The binder covers a surface of an Asgard group DUF3303 domain-containing protein where a helix runs through a loop into a β-strand. This patch offers hydrophobic side chains, including a leucine and a tryptophan, alongside charged residues and backbone groups that can form hydrogen bonds.

Target sequence: MIFMLTAWYPYPKTKEVVEKTVSASQLPDYIKKWQAFGTPDGNNGMKVYNLIMVEKDKTDEALIFISKLQSEFTVIDGYVWKIEPCMGVQDALKVLEID

Starting binder, a nanobody (VHH): QVQLQESGGGLVQAGGSLRLSCAASERIYLPLLWGWFRQGPGKEREFAAAINWRGANTYYADSVKGRFTISRDNDKNTVYLQMNSLKPDDTAVYYCAASDSYDKDKVYDLSEYDYWGQGTQVTVSS

Here is the predicted structure of the unmutated complex.
């Protein structure tokens, strides 16, 4: 399973976000891979994309874990996030009925 | 460009201890993975330890497990390697490395690390 986690926070909150990120809990073994990309997003503040690969049979556990992890950041004023389930190419072809 | 700088190397007697530090040039730098690698005389660069950005997932080569501890300072762009019970075989140049990605099955691979320090010499005398 692949998730795209996107987060936004105000530019002045960057240090608070970094400090909270490094003091958080251990990742479960079913989190296989994590990649993060950040960019300024104009008036929306900092934007961080997170591409997260999860063990096939751990989708529900991973969704709950990632969501709980993000909820810890809501104490930071202006921190917002969303999580999107993503399909790999083969799954997208099945949805479109392309052989 | 992020630059990594190691410090804390030197000469130590067998059974002694050293603490290595690695600092990033950026004021705020949050890699997903920090690593320590080492290269002994006439040897290939090899994995020693790694820590992810959460600070709780740590990894060690079998040769250093129980003697070395990787840690990071939550308030600084710094990672540490505490080396205890040092042996002559621990003599090497120690390199700090960092990655913008984390793959739990590949933390020991040199190819997973995007940025490297210049290295610091550790010499353990008998």
């Amino acid at each position: 399973m692949i998730f795209m986690l996107t987060a936004w926070y105000p530019y002045p909150k960057t240090k608070e976000v970094v400090e909270k990120t490094v003091s958080a809990s251990q990742l479960p073994d079913y989190i296989k891979k994590w990649q993060a990309f950040g960019t300024p997003d104009g008036n929306n503040g900092m934007k961080v994309y997170n591409l997260i690969m999860v063990e096939k049979d751990k989708t529900d556990e991973a969704l709950i874990f990632i969501s709980k992890l993000q909820s810890e950041f809501t104490v930071i004023d202006g921190y917002v996030w969303k999580i999107e389930p993503c399909m790999g190419v083969q799954d997208a072809l099945k949805v479109l009925e392309i052989d | 460009q992020v630059q990594l700088q190691e410090s804390g190397g030197g000469l130590v007697q067998a059974g002694g201890s050293l603490r290595l530090s690695c600092a990033a040039s950026e004021r705020i730098y949050l890699p997903l993975l920090w690593g320590w690698f080492r290269q002994g005389p006439g040897k290939e660069r090899e994995f020693a330890a790694a820590i992810n950005w959460r600070g709780a997932n740590t990894y060690y080569a079998d040769s250093v497990k129980g003697r070395f501890t990787i840690s990071r300072d939550n308030d600084k762009n710094t990672v540490y390697l505490q080396m205890n019970s040092l042996k002559p075989d621990d003599t090497a140049v120690y390199y700090c490395a960092a990655s913008d990605s984390y793959d739990k099955d590949k933390v020991y691979d040199l190819s997973e690390y995007d940025y490297w320090g210049q290295g610091t010499q550790v010499t353990v005398s008998s």

All structures and effects on binding described here come from computation, not from experiment. Numbering is sequential along each chain and follows no antibody scheme. Each trial makes several swaps in the parent, the best design so far, and is compared with it. Swapped residues always belong to the binder, whose three binding loops are CDR1, CDR2 and CDR3.

## Trial 1

With serine in place of Leu30 in CDR1 and methionine in place of Arg54 in CDR2, the design ranks worse. The swaps remove a hydrophobic side chain and a positive charge, but neither this variant nor the starting design can be placed reliably on the target, so contacts offer no explanation. The starting design remains the parent.

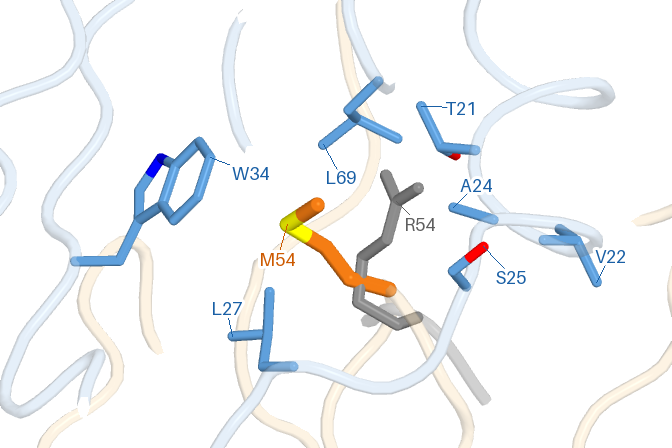
Methionine (orange) in place of Arg54 (gray), with target residues including Ser25, Leu27 and Trp34 in blue. The close-ups each come from a single predicted structure, whose polar contacts are dashed; the discussion ignores those that don't recur across predictions.

## Trial 2

Methionine in place of Leu32 in CDR1 and arginine in place of Lys104 in CDR3 greatly improve predicted binding. A defined interface now emerges, with Met32 lying against the target's strand at Trp34, Gln35 and Ala36. Arg104 forms a salt bridge with target Glu55, hydrogen-bonds to the backbone of target Asp29, and meets target Lys32 through both packing and a backbone-to-backbone hydrogen bond.

Arginine's broad guanidinium group may bridge these partners better than lysine's single amine, and flexible methionine may mould to the strand, although neither swap is tested alone. Both are carried forward.

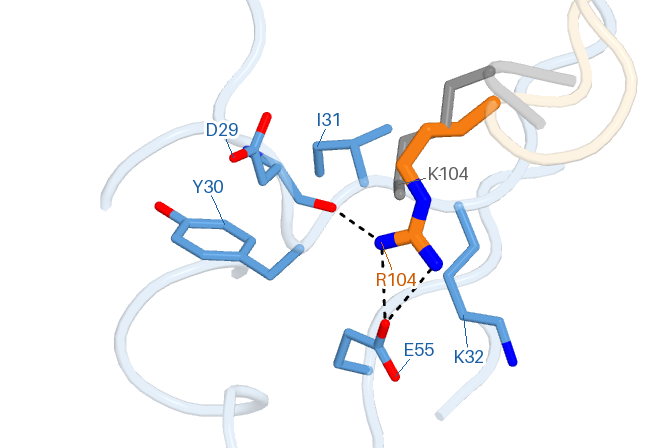
Arginine in place of Lys104, with target Asp29, Lys32 and Glu55.

## Trial 3

Leucine in place of Ala56 in CDR2 and leucine in place of Tyr102 in CDR3 have a strongly negative predicted effect. In the parent, Ala56 nestles against the target's loop from Ala24 to Gln26, while Tyr102 touches target Leu27 and pairs its backbone with target Trp34. The variant has no dependable placement and is dropped. Leucine may be too bulky at the first site or a poor substitute for a flat ring at the second.

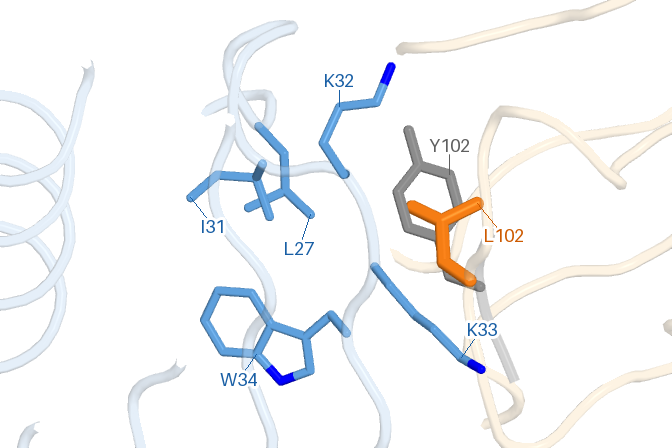
Leucine in place of Tyr102, with target Leu27, Lys33 and Trp34.

## Trial 4

This trial puts tyrosine in place of Met32, glutamine in place of Asn52, methionine in place of Ser101 and tryptophan in place of Asp103, and ranks far worse. The parent's Met32 and Ser101 both rest on target Gln35, Asn52 grazes target Leu27, and Asp103 forms a salt bridge with target Lys33. Every new side chain is larger and the acid is gone, so crowding or lost charge pairing could explain why no clear complex emerges. The parent stays.

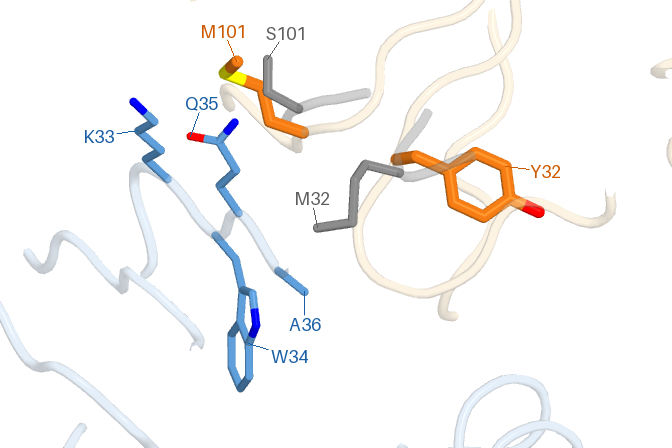
Tyrosine in place of Met32 and methionine in place of Ser101, beside target Lys33 to Ala36.

## Trial 5

A variant with asparagine in place of Arg54, arginine in place of Tyr102 and serine in place of Asp103 is predicted to bind much more weakly. The parent's Arg54 hydrogen-bonds to the backbone of target Ser25 and lies against target Leu27 and Leu69. The variant's own contacts are uncertain, but adding a base and removing an acid near target Lys33 is plausibly unfavorable. None of the swaps is kept.

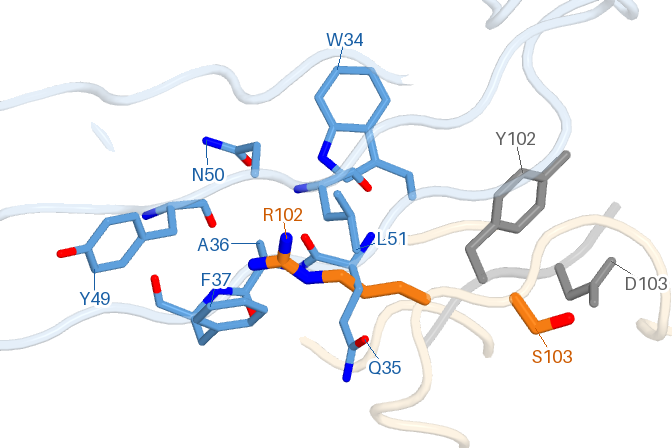
Arginine in place of Tyr102 and serine in place of Asp103, overlaid on the parent's pose, with target Trp34, Gln35 and Ala36.

## Trial 6

Asparagine in place of Arg54, valine in place of Ala56 and leucine in place of Ser101 reduce predicted binding. No trustworthy arrangement results, and the parent is retained. Asparagine may be too short to reach target Leu27 and Leu69, while the branched side chains may crowd the target's loop and its Gln35.

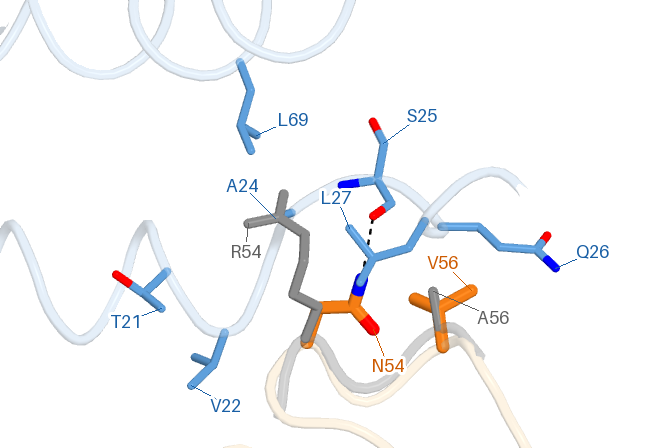
Asparagine in place of Arg54 and valine in place of Ala56, with target Ala24 to Leu27 and Leu69.

## Trial 7

With arginine in place of Trp53, isoleucine in place of Arg54, alanine in place of Ser99 and valine in place of Ser101, the design ranks better. Packing against target Leu27 and Trp34 passes from Trp53 to Ile54, whose hydrophobic side chain seems well suited to that patch. Val101 keeps the contact with target Gln35, whereas Arg53 and Ala99 have no lasting partner on the target.

The old contacts of Arg54 with target Ser25 and Leu69 disappear, as do those of binder Met32, Ala56 and Arg72 packing on target Ala36, Gln26 and Val22, respectively. Binder Arg104 gains packing against target Asp29. All four swaps enter the parent, their separate contributions unresolved.

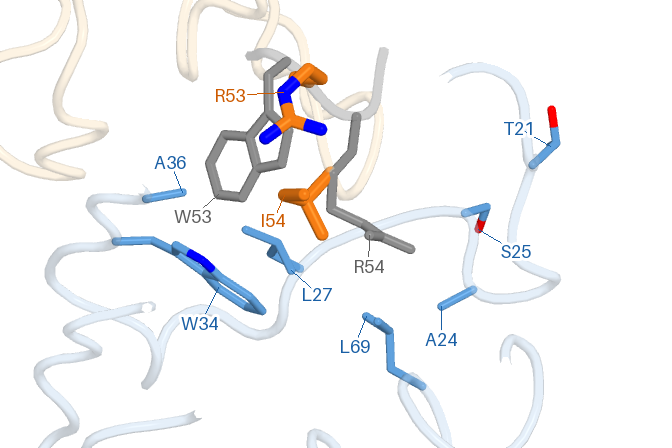
Isoleucine in place of Arg54 and arginine in place of Trp53, with target Thr21, Leu27 and Trp34.

## Trial 8

Histidine in place of Ala56 and isoleucine in place of Asn57, both in CDR2, are expected to reduce affinity sharply. In the parent, the backbone of Ala56 hydrogen-bonds to target Gln26, and Asn57 to the backbone of target Leu27. An isoleucine side chain cannot form such a bond, and histidine may not fit so near the loop. The variant lacks a settled orientation and is set aside.

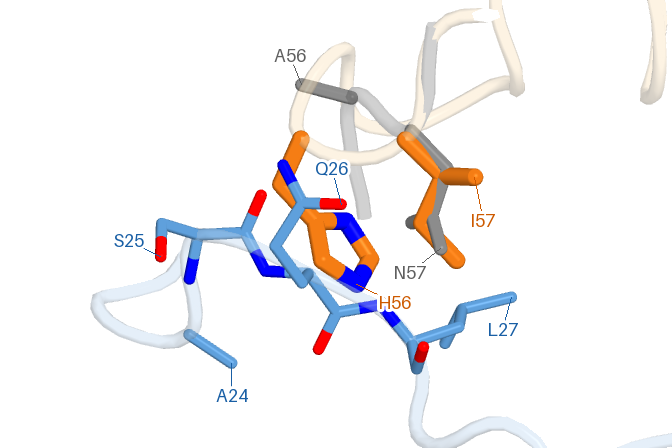
Isoleucine in place of Asn57 and histidine in place of Ala56, overlaid on the parent's pose, with target Ala24 to Leu27.

## Trial 9

For leucine in place of Ile54, leucine in place of Asp103 and tyrosine in place of Arg104, the predicted effect is strongly negative. The CDR3 swaps remove the charges that pair with target Lys33 and Glu55. That seems a larger disturbance than reshaping the side chain on target Leu27 and Trp34, but without a credible model of the complex the cause stays open. The parent is unchanged.

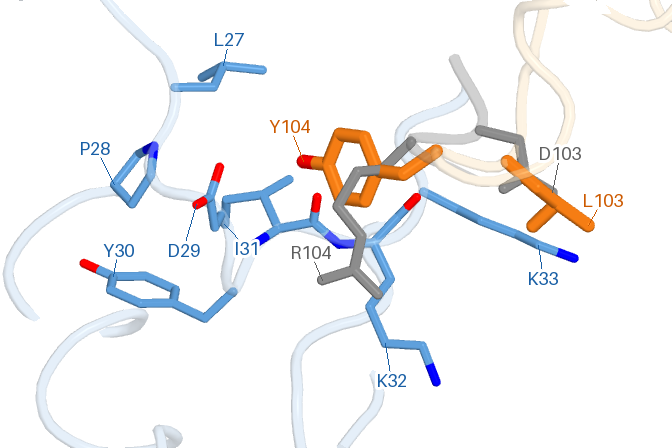
Tyrosine in place of Arg104 and leucine in place of Asp103, overlaid on the parent's pose, with target Asp29, Lys32 and Lys33.

## Trial 10

Isoleucine in place of Met32, asparagine in place of Asp103 and leucine in place of Arg104 greatly reduce predicted binding. The variant cannot be positioned with confidence and is discarded. Asparagine keeps aspartate's shape without its charge, and leucine cannot pair with target Glu55, again suggesting a role for the salt bridges. Branched isoleucine may also fit target Trp34 less well than methionine.

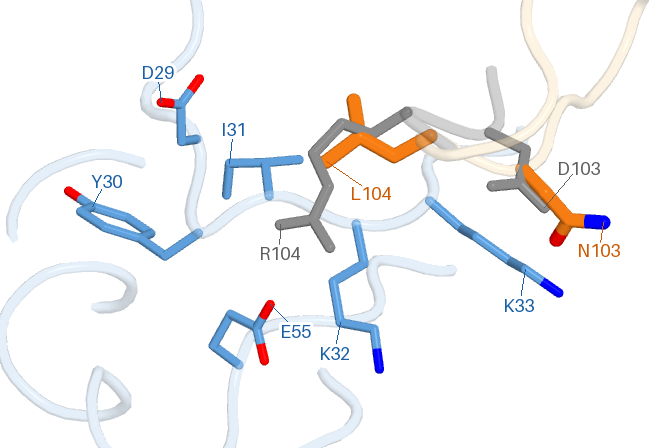
Leucine in place of Arg104 and asparagine in place of Asp103, overlaid on the parent's pose, with target Lys32, Lys33 and Glu55.

## Trial 11

Carrying histidine in place of Asn57, leucine in place of Tyr102 and tyrosine in place of Asp103, the design ranks far worse. The swaps replace the amide bonded to target Leu27, the ring against target Leu27 and Trp34, and the acid beside target Lys33. Any of these losses might account for the poorly defined complex, and the parent stands.

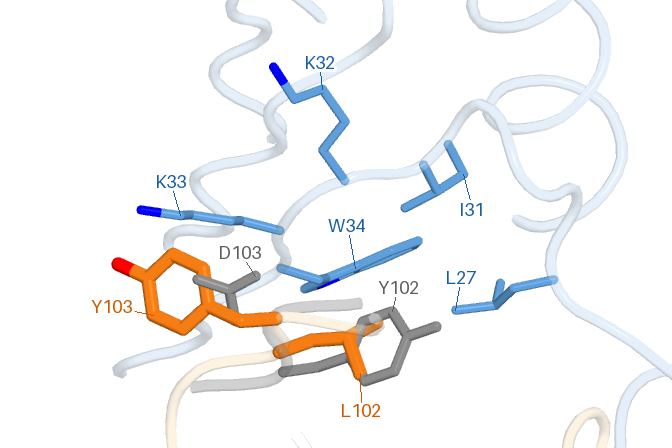
Leucine in place of Tyr102 and tyrosine in place of Asp103, overlaid on the parent's pose, with target Leu27, Lys33 and Trp34.

## Trial 12

With leucine in place of Ile54, lysine in place of Gly55 and leucine in place of Ala56, the nanobody is predicted to bind far more weakly. The parent's Gly55 skims target Ser25 to Leu27, and Ala56 bonds to target Gln26 through its backbone. Long side chains may prevent this close approach, though the variant's placement is too uncertain to show it. The swaps are not kept.

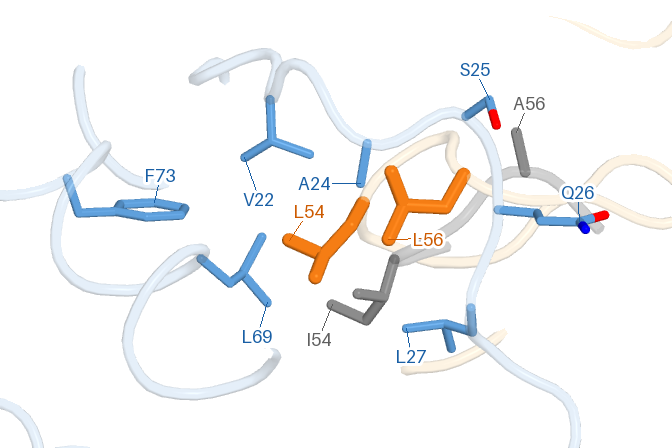
Leucine in place of both Ile54 and Ala56, with target Val22, Gln26, Leu27 and Leu69.

## Trial 13

Glycine in place of Tyr102 and glutamate in place of Arg104 have a large negative predicted effect. Glycine removes the ring that covers target Leu27 and Trp34 and may loosen the backbone pairing. Glutamate would bring a negative charge toward target Asp29 and Glu55, probably turning attraction into repulsion. No convincing binding mode remains, so the parent is retained.

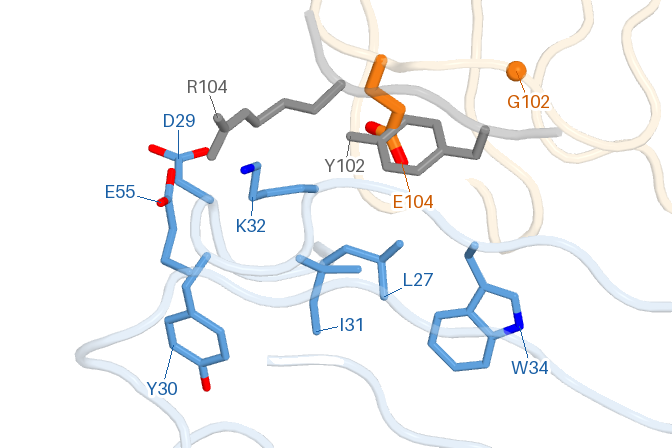
Glutamate in place of Arg104 and glycine in place of Tyr102, overlaid on the parent's pose, with target Asp29, Trp34 and Glu55.

## Trial 14

Glycine in place of Ala56, glutamate in place of Asp100 and isoleucine in place of Val107 are together expected to enhance affinity. Gly56 loses the hydrogen bond to target Gln26 and only brushes the surface, but neighboring Gly55 gains a backbone-to-backbone bond with Thr21 in the target's helix. Binder Arg72 regains target Val22 and binder Tyr102 reaches target Lys33, while binder Asn57 stops packing against target Leu27.

Neither Glu100 nor Ile107 in CDR3 holds a steady contact. A more flexible CDR2 may settle closer to the helix, although indirect CDR3 effects are also possible. All three swaps are carried forward.

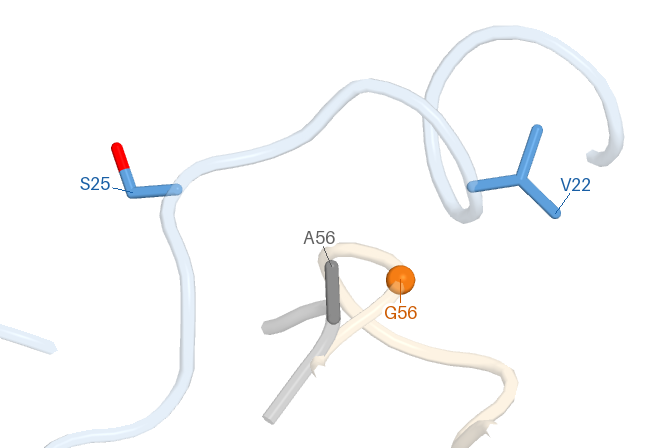
Glycine in place of Ala56, with target Val22 and Ser25.

## Trial 15

Isoleucine in place of Pro31, serine in place of Asn52 and histidine in place of Glu112, one in each CDR, improve predicted binding. Positions 31 and 112 make no persistent target contact before or after, and Ser52, like asparagine, only grazes target Leu27. Binder Asn57 recovers its packing on that leucine, while binder Leu30 loses target Val18. These small shifts do not clearly explain the gain. The variant becomes the parent.

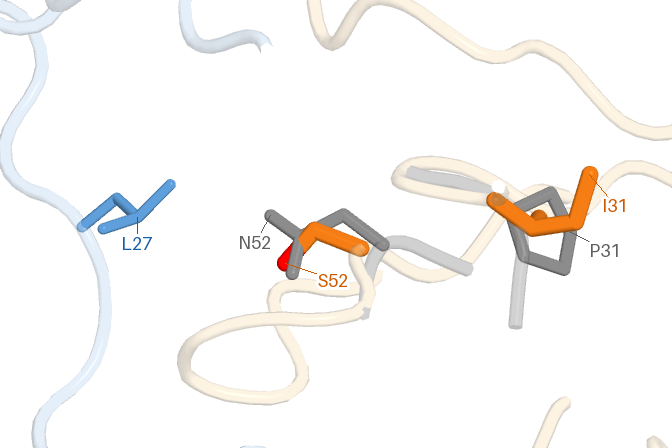
Serine in place of Asn52 and isoleucine in place of Pro31, with target Leu27.

## Trial 16

The design with valine in place of Ile54, glutamine in place of Tyr102, asparagine in place of Asp103 and threonine in place of Arg104 ranks far worse. Val54 keeps isoleucine's contacts with target Thr21, Leu27 and Trp34, and CDR3 keeps its backbone bonds to target Lys32 and Trp34. However, Gln102 lacks the ring's packing, and the salt bridges to target Lys33 and Glu55 vanish.

Target Lys32 gains a hydrogen bond from Thr104 and a salt bridge from binder Asp105, evidently without compensating. Backbone pairing alone therefore seems insufficient, and the parent stays.

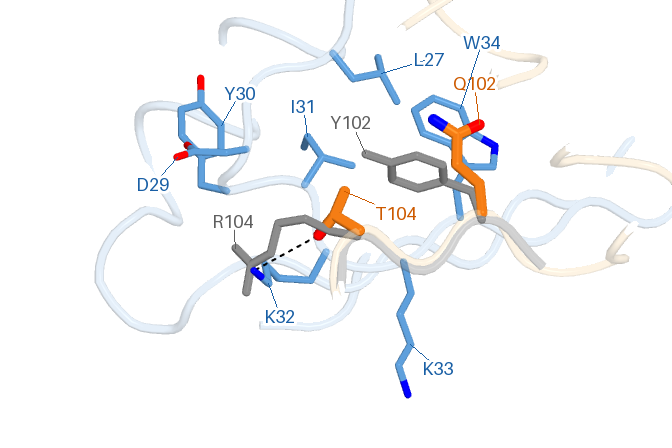
Threonine in place of Arg104 and glutamine in place of Tyr102, with target Leu27, Asp29, Lys32 and Trp34.

## Trial 17

With asparagine in place of Gly55 and aspartate in place of Tyr102, predicted binding is greatly reduced. A side chain at position 55 may disturb the backbone bond to target Thr21, and aspartate would set a charge against hydrophobic target Leu27 and Trp34. The variant finds no reliable position and is dropped.

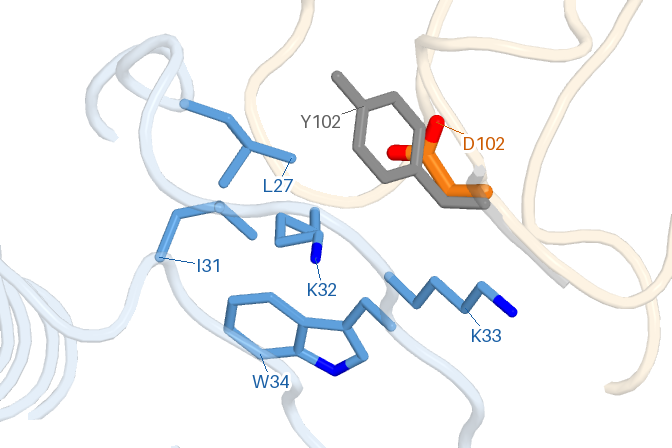
Aspartate in place of Tyr102, overlaid on the parent's pose, with target Leu27, Lys33 and Trp34.

## The final design

The design from trial 15 is the best overall. It ranks far better than the start, and its interface is predicted with confidence.

Final sequence: QVQLQESGGGLVQAGGSLRLSCAASERIYLIMLWGWFRQGPGKEREFAAAISRIGGNTYYADSVKGRFTISRDNDKNTVYLQMNSLKPDDTAVYYCAAAEVYDRDKIYDLSHYDYWGQGTQVTVSS

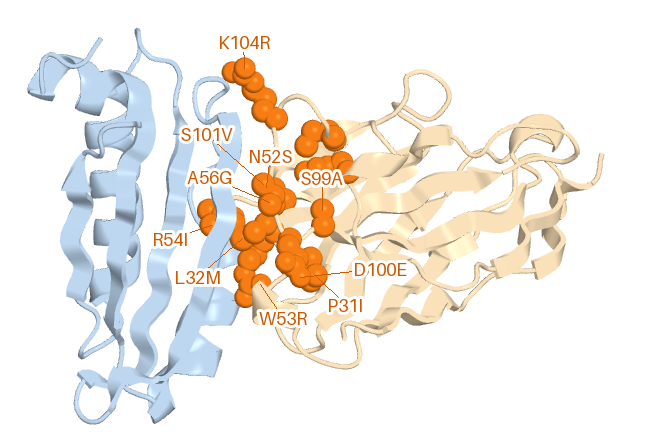
The final complex, with the target pale blue, the binder pale orange and side chains that differ from the start as orange spheres.

The predictions favor a CDR3 that pairs its backbone with the target's strand and adds matching side chains: an aromatic ring at 102 for target Leu27 and Trp34, an acid at 103 for target Lys33, and arginine at 104 for target Asp29 and Glu55. Moderately sized hydrophobic residues complete the packing, with binder Met32 and Ile54 on target Trp34 and binder Val101 on target Gln35.

In CDR2, the predictions favor glycines at 55 and 56 and an asparagine at 57 that bonds to the target's loop backbone. Framework Arg72 and Asn74 rest on the target's helix, where binder Asp75 lies near target Glu19, a possible repulsion left untested. Because the swaps come in groups, individual preferences remain inferences, but the predictions argue against bulk at 55 and 56, loss of the ring at 102, and removal or reversal of charge at 103 and 104.